# Fitting a minibinder to the helices of a DUF29 protein

The surface in play is a largely hydrophobic patch formed by two helices and their connecting loop, on a DUF29 domain-containing protein from Pleurocapsales. A 65-residue minibinder covers it.

Target sequence: MMVNEARLYNQDFNLWLEQTAIAIKNQDVANMDWEGLLETIEDMGASEKRALRSYVKRLIEHILKLKYWESERQYNQKHWEKEIVNFREEIKDILKDSPSLNSYLEENYQDWFRKSVKAMAKEFDLPKDIFEPLETILKDE

Starting binder: SELERMYEPIAEYIVLQGKNLGLVSDDDEVTDETIRRAAERFPSDVDTAEARLFRAMLEFARARL

Structure prediction before any mutation:
Amino acid sequence: MMVNEARLYNQDFNLWLEQTAIAIKNQDVANMDWEGLLETIEDMGASEKRALRSYVKRLIEHILKLKYWESERQYNQKHWEKEIVNFREEIKDILKDSPSLNSYLEENYQDWFRKSVKAMAKEFDLPKDIFEPLETILKDE
Amino acid sequence: SELERMYEPIAEYIVLQGKNLGLVSDDDEVTDETIRRAAERFPSDVDTAEARLFRAMLEFARARL
Repeated sequence: MMVNEARLYNQDFNLWLEQTAIAIKNQDVANMDWEGLLETIEDMGASEKRALRSYVKRLIEHILKLKYWESERQYNQKHWEKEIVNFREEIKDILKDSPSLNSYLEENYQDWFRKSVKAMAKEFDLPKDIFEPLETILKDE
Repeated sequence: SELERMYEPIAEYIVLQGKNLGLVSDDDEVTDETIRRAAERFPSDVDTAEARLFRAMLEFARARL
């Protein structure tokens, strides 16, 4: 237990990343931090990033449906509005529980929006070059 | 060998990080094909510590496919 408190993984994770990359490049098995690698793998398997991505893409898609899928709006509007509220709440909860994911969201948002537009364009007509800022899609108002 | 023992955790890292970065599908398994797809799609111009580690892992795994 005591020796693990001095671990580079816990003291300076960015430096740990750099030194681990060097160890792998040099095939330096003796200097690999296997415990840190396992902890990193386990953290990635928690999939909060995947859940966040899924909810944000679904939110974008429902906003696009509500704004532009006019022929279906009269039948689906309340359902889509209900789902939009749910997706916003789920995103808010994830970011409250894991505030570091704000940077992940900001870094990936434009790509996720573009992919969502591409997917929805297969189902209904969309304006060319549409984009909505992240703060706009997360607003309840 | 010791080097072969390095492969399994590195391959697992590649696939999980590939899922998190959107390079591969969330349903993809840890296979040679999934690793090749992640390597093919990972940008060459990102220069963070995380990107350097991921690239080192990709190079290690590709040499052993």

The binder's helix 1 lies mainly along target residues V29 to G45, while its helix 3 covers target L17 to Q27. Nothing here is measured in a lab: both the structures and the outcomes come from computer predictions.

Every swap is in the binder. Each trial is compared with the baseline, the best design so far, which stays in place unless a variant beats it.

## Across the binder's helices

Q: What does E2Q+I10S+R64Q do to the starting design?

A: It scores far below it, with no reliable pose. Originally, binder E2 rests on target V29, I10 lies against target I24, and R64 hydrogen-bonds to target Q27. Small, polar serine probably covers I24 poorly, though any of the swaps could be responsible.

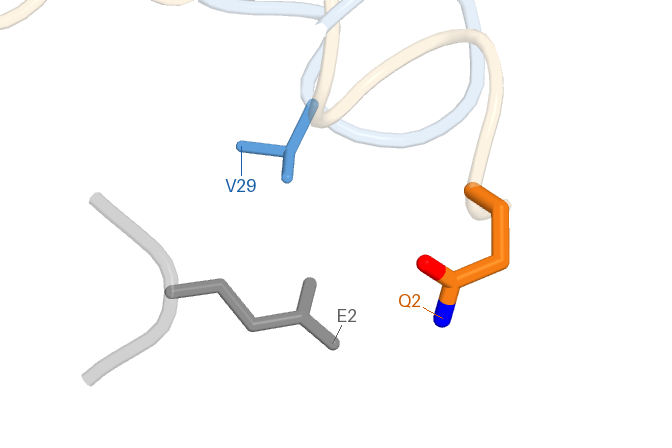
E2Q beside target V29, laid onto the baseline pose, with the old side chain gray, the new one orange and target residues blue. Each close-up shows one of several predicted models, with close polar atoms joined by dashes; the description keeps to bonds found in a majority of the models.

Q: How does Q17R+L21M, in helix 1, fare?

A: It ranks worse, and its placement is uncertain. In the baseline, binder Q17 touches target M44, while L21 has no steady partner. Those contacts do not explain the drop.

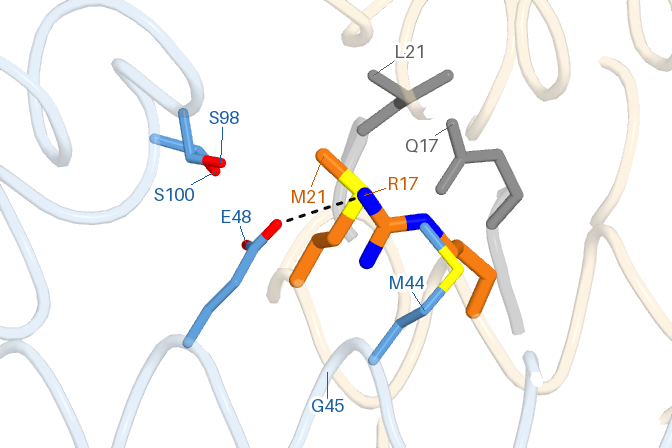
Q17R+L21M with target M44, G45, E48, S98 and S100.

Q: What about E2R+E40H+L53A, one swap per helix?

A: The variant is predicted to bind far worse and has no dependable pose. Binder E2 sits by target V29, and E40 makes no lasting contact. Binder L53 covers target T20 and A21, where alanine may leave a hollow.

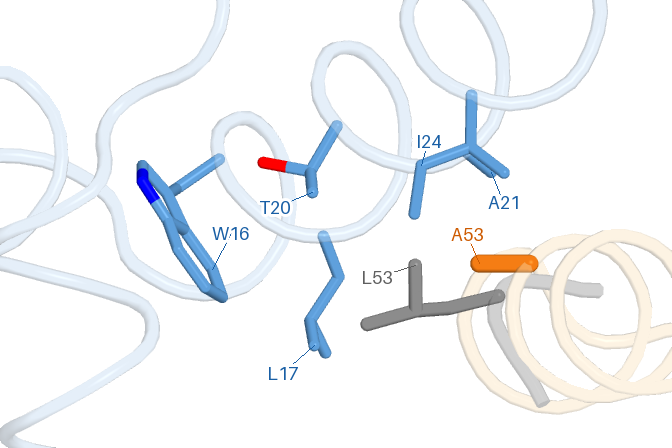
L53A on the baseline pose, with target W16, L17, T20, A21 and I24.

Q: What comes of Y13A+L16P+R64F?

A: It ranks far worse, with no clear docking position. Binder Y13 and L16 share target I41 and M44. Alanine offers little surface, proline tends to break helices, and phenylalanine cannot make R64's hydrogen bond to target Q27.

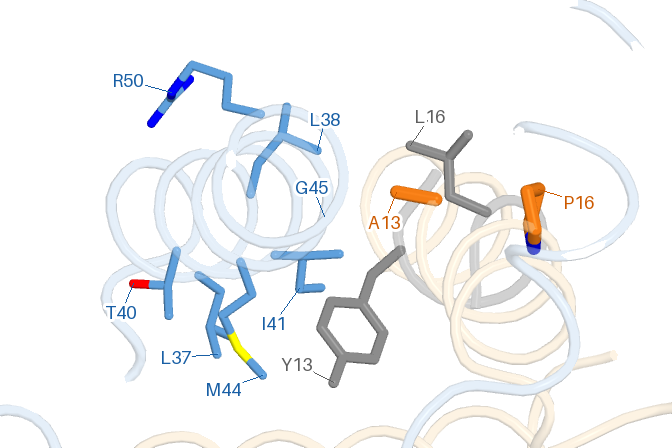
Y13A+L16P with target L37, L38, T40, I41, M44, G45 and R50.

Q: How does the aromatic pair Y13W+L53F compare?

A: It scores far below the baseline, and the pose is unresolved. Binder Y13 lies on target L37, T40, I41 and M44, and L53 on target T20 and A21. Bulkier rings may crowd these central sites.

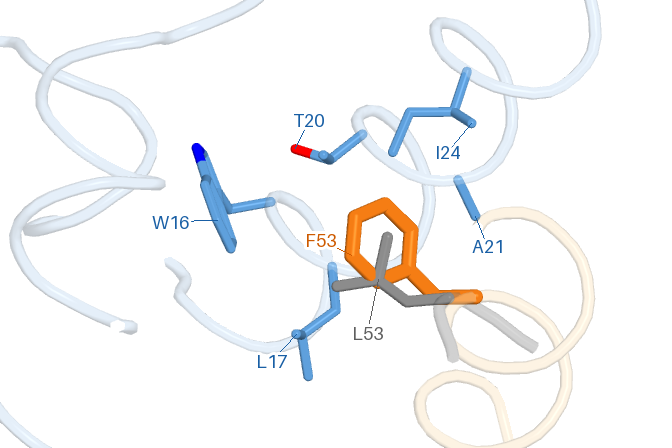
L53F on the baseline pose, with target W16, L17, T20, A21 and I24.

Q: What happens with E2F+P9Y, early in helix 1?

A: Predicted binding is far worse, without a trustworthy pose. Binder E2 meets target V29, and P9 nestles against target W34 and L37. The new rings may not fit, even beside hydrophobic partners.

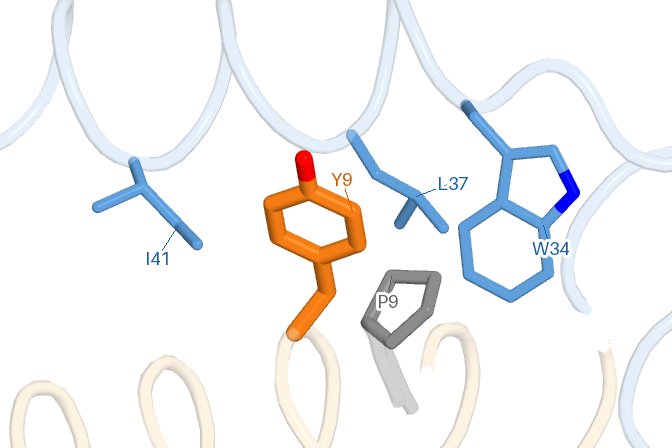
P9Y with target W34, L37 and I41.

Q: How does L53S+R64L, in helix 3, fare?

A: It ranks far worse and cannot be placed reliably. Serine would bring a hydroxyl to the nonpolar contact with target A21, while leucine has no polar group to offer target Q27.

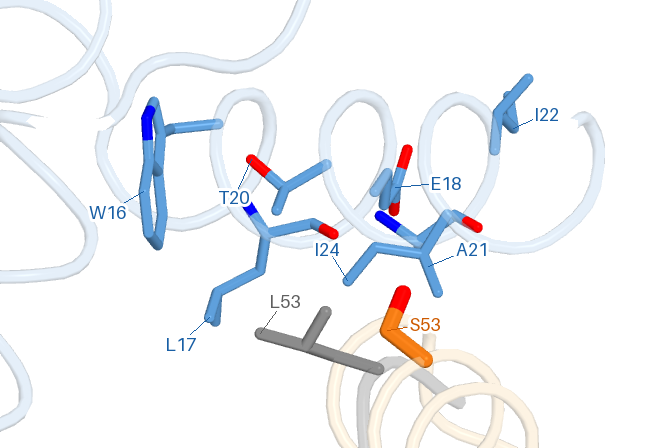
L53S on the baseline pose, with target W16, L17, E18, T20, A21, I22 and I24.

## The middle of the interface and its rim

Q: What does Y13L+N20Q+L21M do in helix 1?

A: It scores above the starting design, and all three swaps enter the baseline. The pose shifts: binder L13 meets target L37, L38 and I41, giving up the tyrosine's contacts with T40 and M44.

Where N20 only grazed the target, the longer Q20 hydrogen-bonds to the backbone of target I41, and its own backbone bonds to target S100. Binder M21 rests on target S98 and also bonds to S100 through its backbone. This added foothold plausibly helps, but no swap can be credited alone.

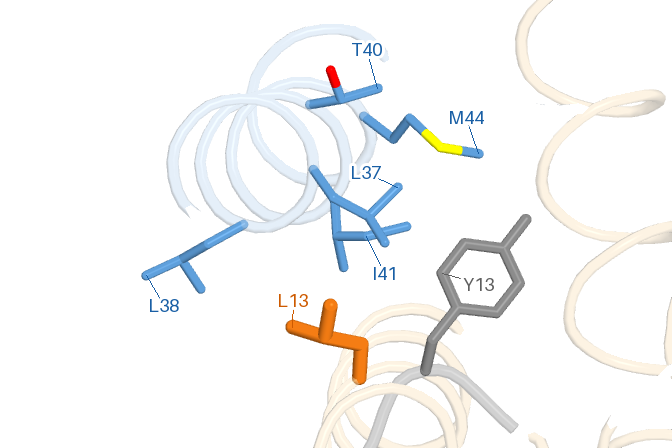
Y13L with target L37, L38, T40, I41 and M44.

Q: What is the effect of D45A+A56E?

A: It ranks about the same, so the baseline stays. Alanine in the binder's loop gives up a salt bridge with target K96 but also removes a like charge near target D97, effects that may cancel. Binder E56 keeps alanine's contacts with target A21, I24 and K25, suggesting room for a longer side chain.

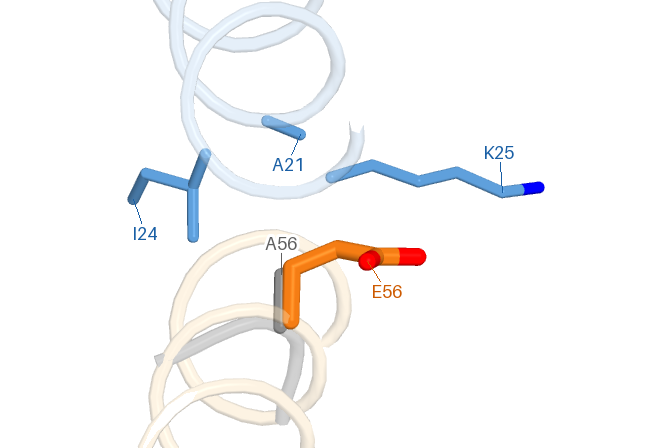
A56E with target A21, I24 and K25.

Q: How does M6I+M57W+R64S compare?

A: It scores far below the baseline, with no settled pose. Flexible binder M6 fits among target I24, Q27, V29, M32 and W34, where branched isoleucine may sit awkwardly. Tryptophan could crowd M57's partners, target L37 and I41, and serine may fall short of target Q27.

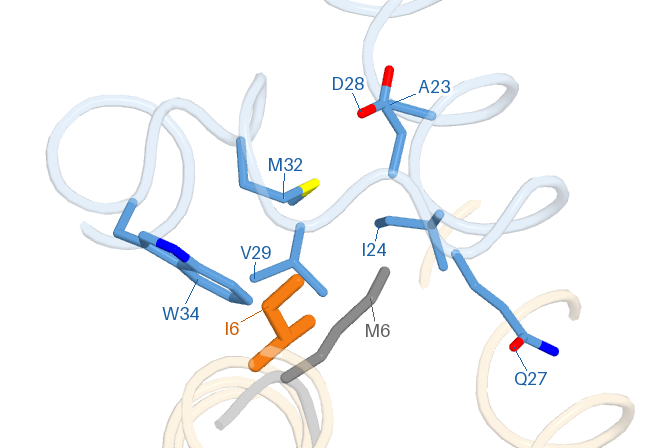
M6I on the baseline pose, with target A23, I24, Q27, D28, V29, M32 and W34.

Q: What about F60K+R64Y, late in helix 3?

A: This pair is predicted to bind far worse, and its position is uncertain. Binder F60 covers target I24 and Q27, so lysine would put a charge on a partly hydrophobic spot. The arginine that bonds to Q27 is also gone.

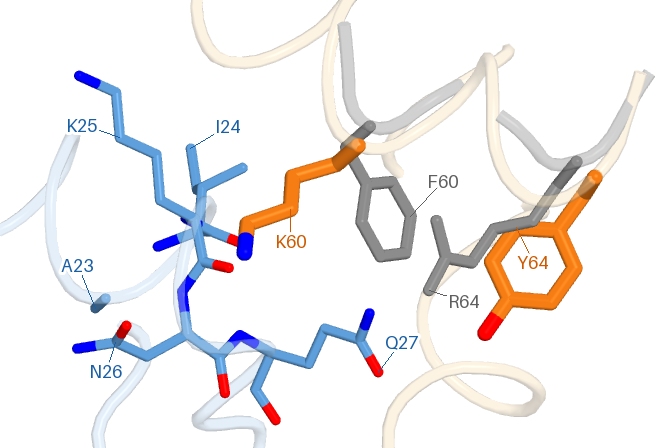
F60K+R64Y on the baseline pose, with target A23, I24, K25, N26 and Q27.

Q: What comes of L16W+R52Y?

A: It ranks far worse, lacking a reliable pose. Binder R52 now only brushes target E18, whereas L16 sits against target I41. Crowding by tryptophan is one possible cause.

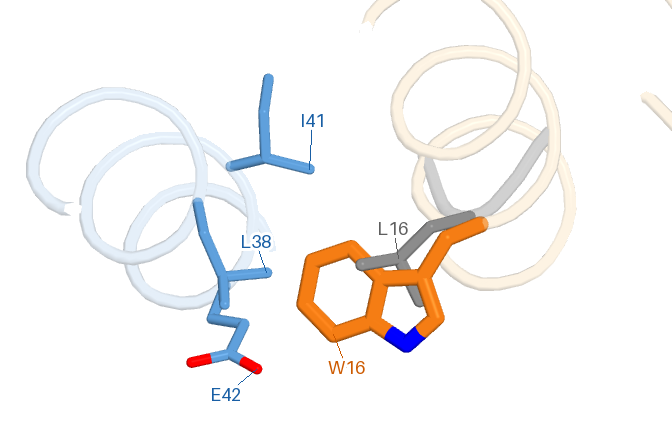
L16W on the baseline pose, with target L38, I41 and E42.

Q: How does G22V+A49I+L53E fare?

A: It scores far below the baseline, with no clear placement. Valine may distort the binder loop where G22's backbone bonds to target S100, and isoleucine adds bulk against target L17. Glutamate would probably bury a charge among L53's partners, target T20, A21 and L37.

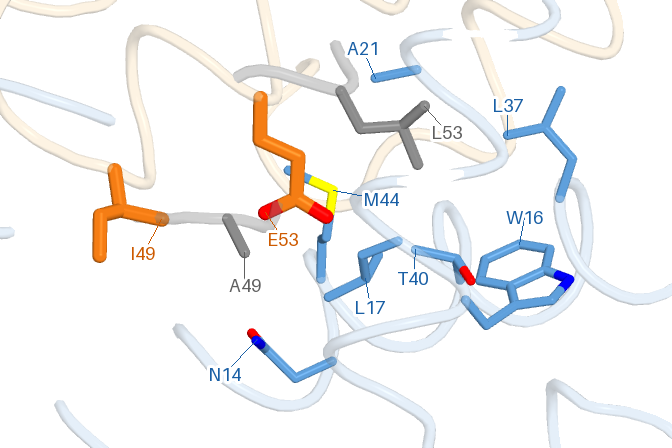
L53E+A49I on the baseline pose, with target N14, W16, L17, A21, L37, T40 and M44.

Q: What does D45E+R52K+F60Y do?

A: It ranks far worse, despite such conservative chemistry. Binder Y60 still meets target I24 and Q27, E45 and K52 have no steady partners, and M6 loses target M32. The salt bridge to target K96 disappears, but D45A+A56E tolerated that, so the contacts leave this large drop unexplained.

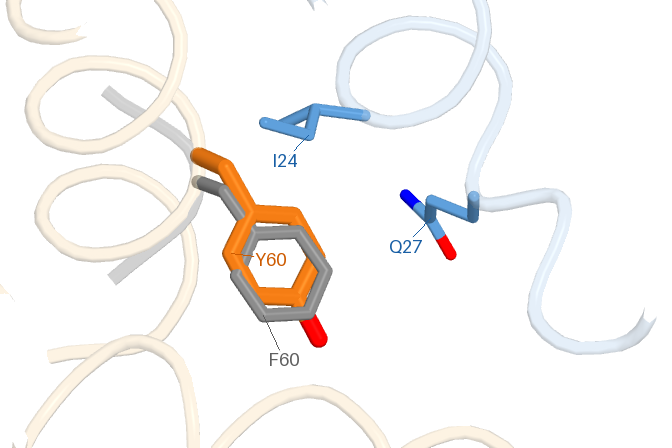
F60Y with target I24 and Q27.

## Along helices 1 and 3

Q: What happens with P9M+Q17R?

A: It is predicted to bind better, and both swaps are carried forward. Binder M9 keeps proline's contact with target W34 and may suit a helix better. Binder R17 retains target M44, adds I41 and forms a salt bridge with target E48.

Q17R+L21M ranked worse in the starting design, yet both residues are now in the baseline. Their value seems to depend on the surrounding sequence or pose.

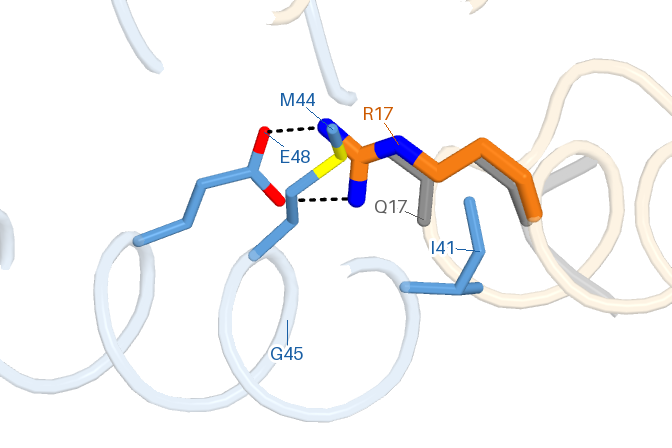
Q17R with target I41, M44, G45 and E48.

Q: How does T48S+A56M compare?

A: It scores above the baseline and replaces it. Binder position 48, in a loop, has no steady target contact before or after. M56 keeps target A21 and K25 but loses I24. Elsewhere, binder E50 gains target F13, L53 gains target W16, and Q20 gains target G45, so the benefit may come from a subtle reseating.

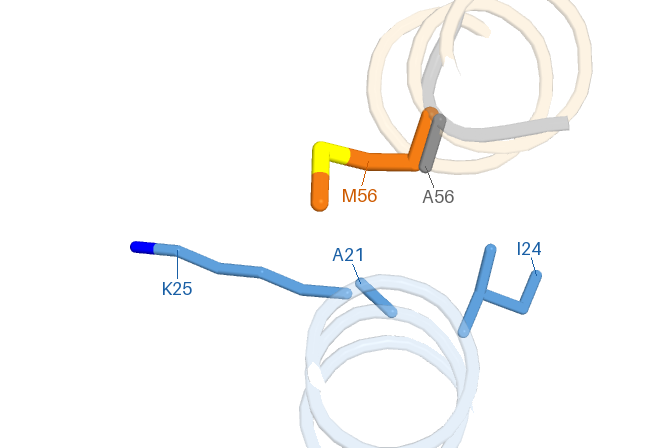
A56M with target A21, I24 and K25.

Q: What is the effect of R17N+F54P?

A: It ranks far worse, with no dependable pose. Short, neutral asparagine cannot form the salt bridge to target E48. Proline removes a binder ring that rests on target I41 and may kink helix 3.

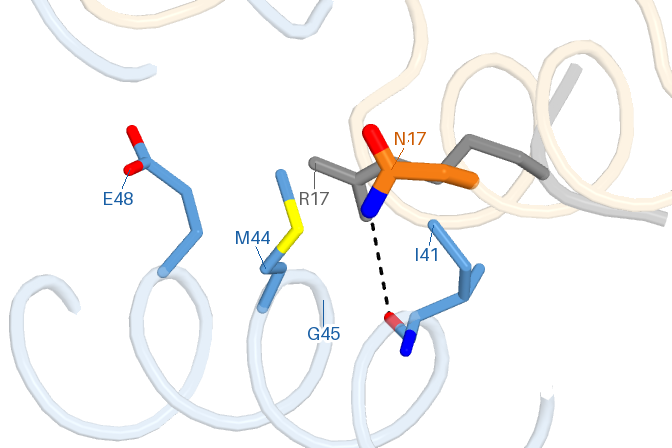
R17N with target I41, M44, G45 and E48.

Q: What does Q20W+M21Q+L53A do?

A: It scores far below the baseline and cannot be placed reliably. Tryptophan could disrupt binder Q20's bond to the backbone of target I41, and glutamine changes the side chain resting on target S98. Alanine would shrink L53's broad contact with target W16, L17, T20, A21 and L37.

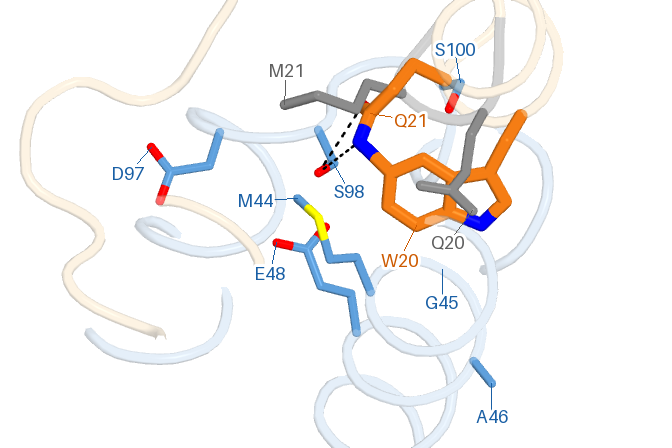
Q20W+M21Q with target M44, G45, A46, E48, D97, S98 and S100.

## The whole interface

The best design carries P9M+Y13L+Q17R+N20Q+L21M+T48S+A56M. It ranks far better than the start, and its interface is predicted with confidence.

Final binder: SELERMYEMIAELIVLRGKQMGLVSDDDEVTDETIRRAAERFPSDVDSAEARLFRMMLEFARARL

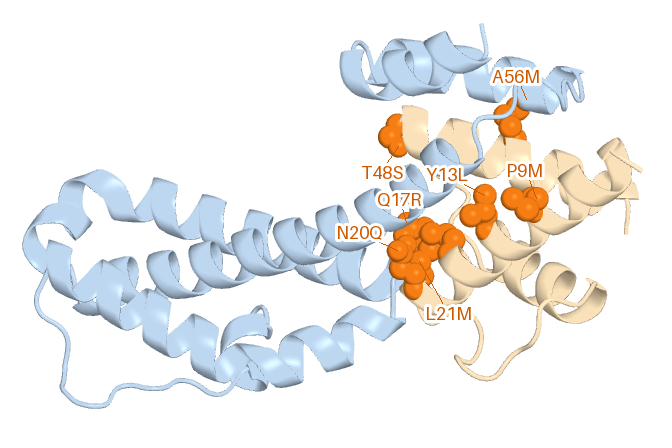
The final complex, with the target pale blue, the binder pale orange and side chains that differ from the start as orange spheres.

Because swaps always came in groups, preferences at single positions are inferences. The predictions favor a hydrophobic center of mostly medium-sized side chains. Binder M6 and M9 meet target W34, L13 and L16 cover target L37, L38 and I41, and L53 spans both target helices. Binder F60 supplies a nonpolar ring over target I24, while position 56 appears to accept longer side chains.

Around that center, the predictions favor long polar side chains: binder R17 for target E48, Q20 for the backbone of target I41, and R64 for target Q27. Binder M21 adds a flexible nonpolar contact at target S98, beside the backbone bonds to S100.

They argue against new prolines in the helices, tryptophan at binder positions 13, 16, 20 and 57, and replacing L53 or R64. Every variant with one of those changes ranks far worse.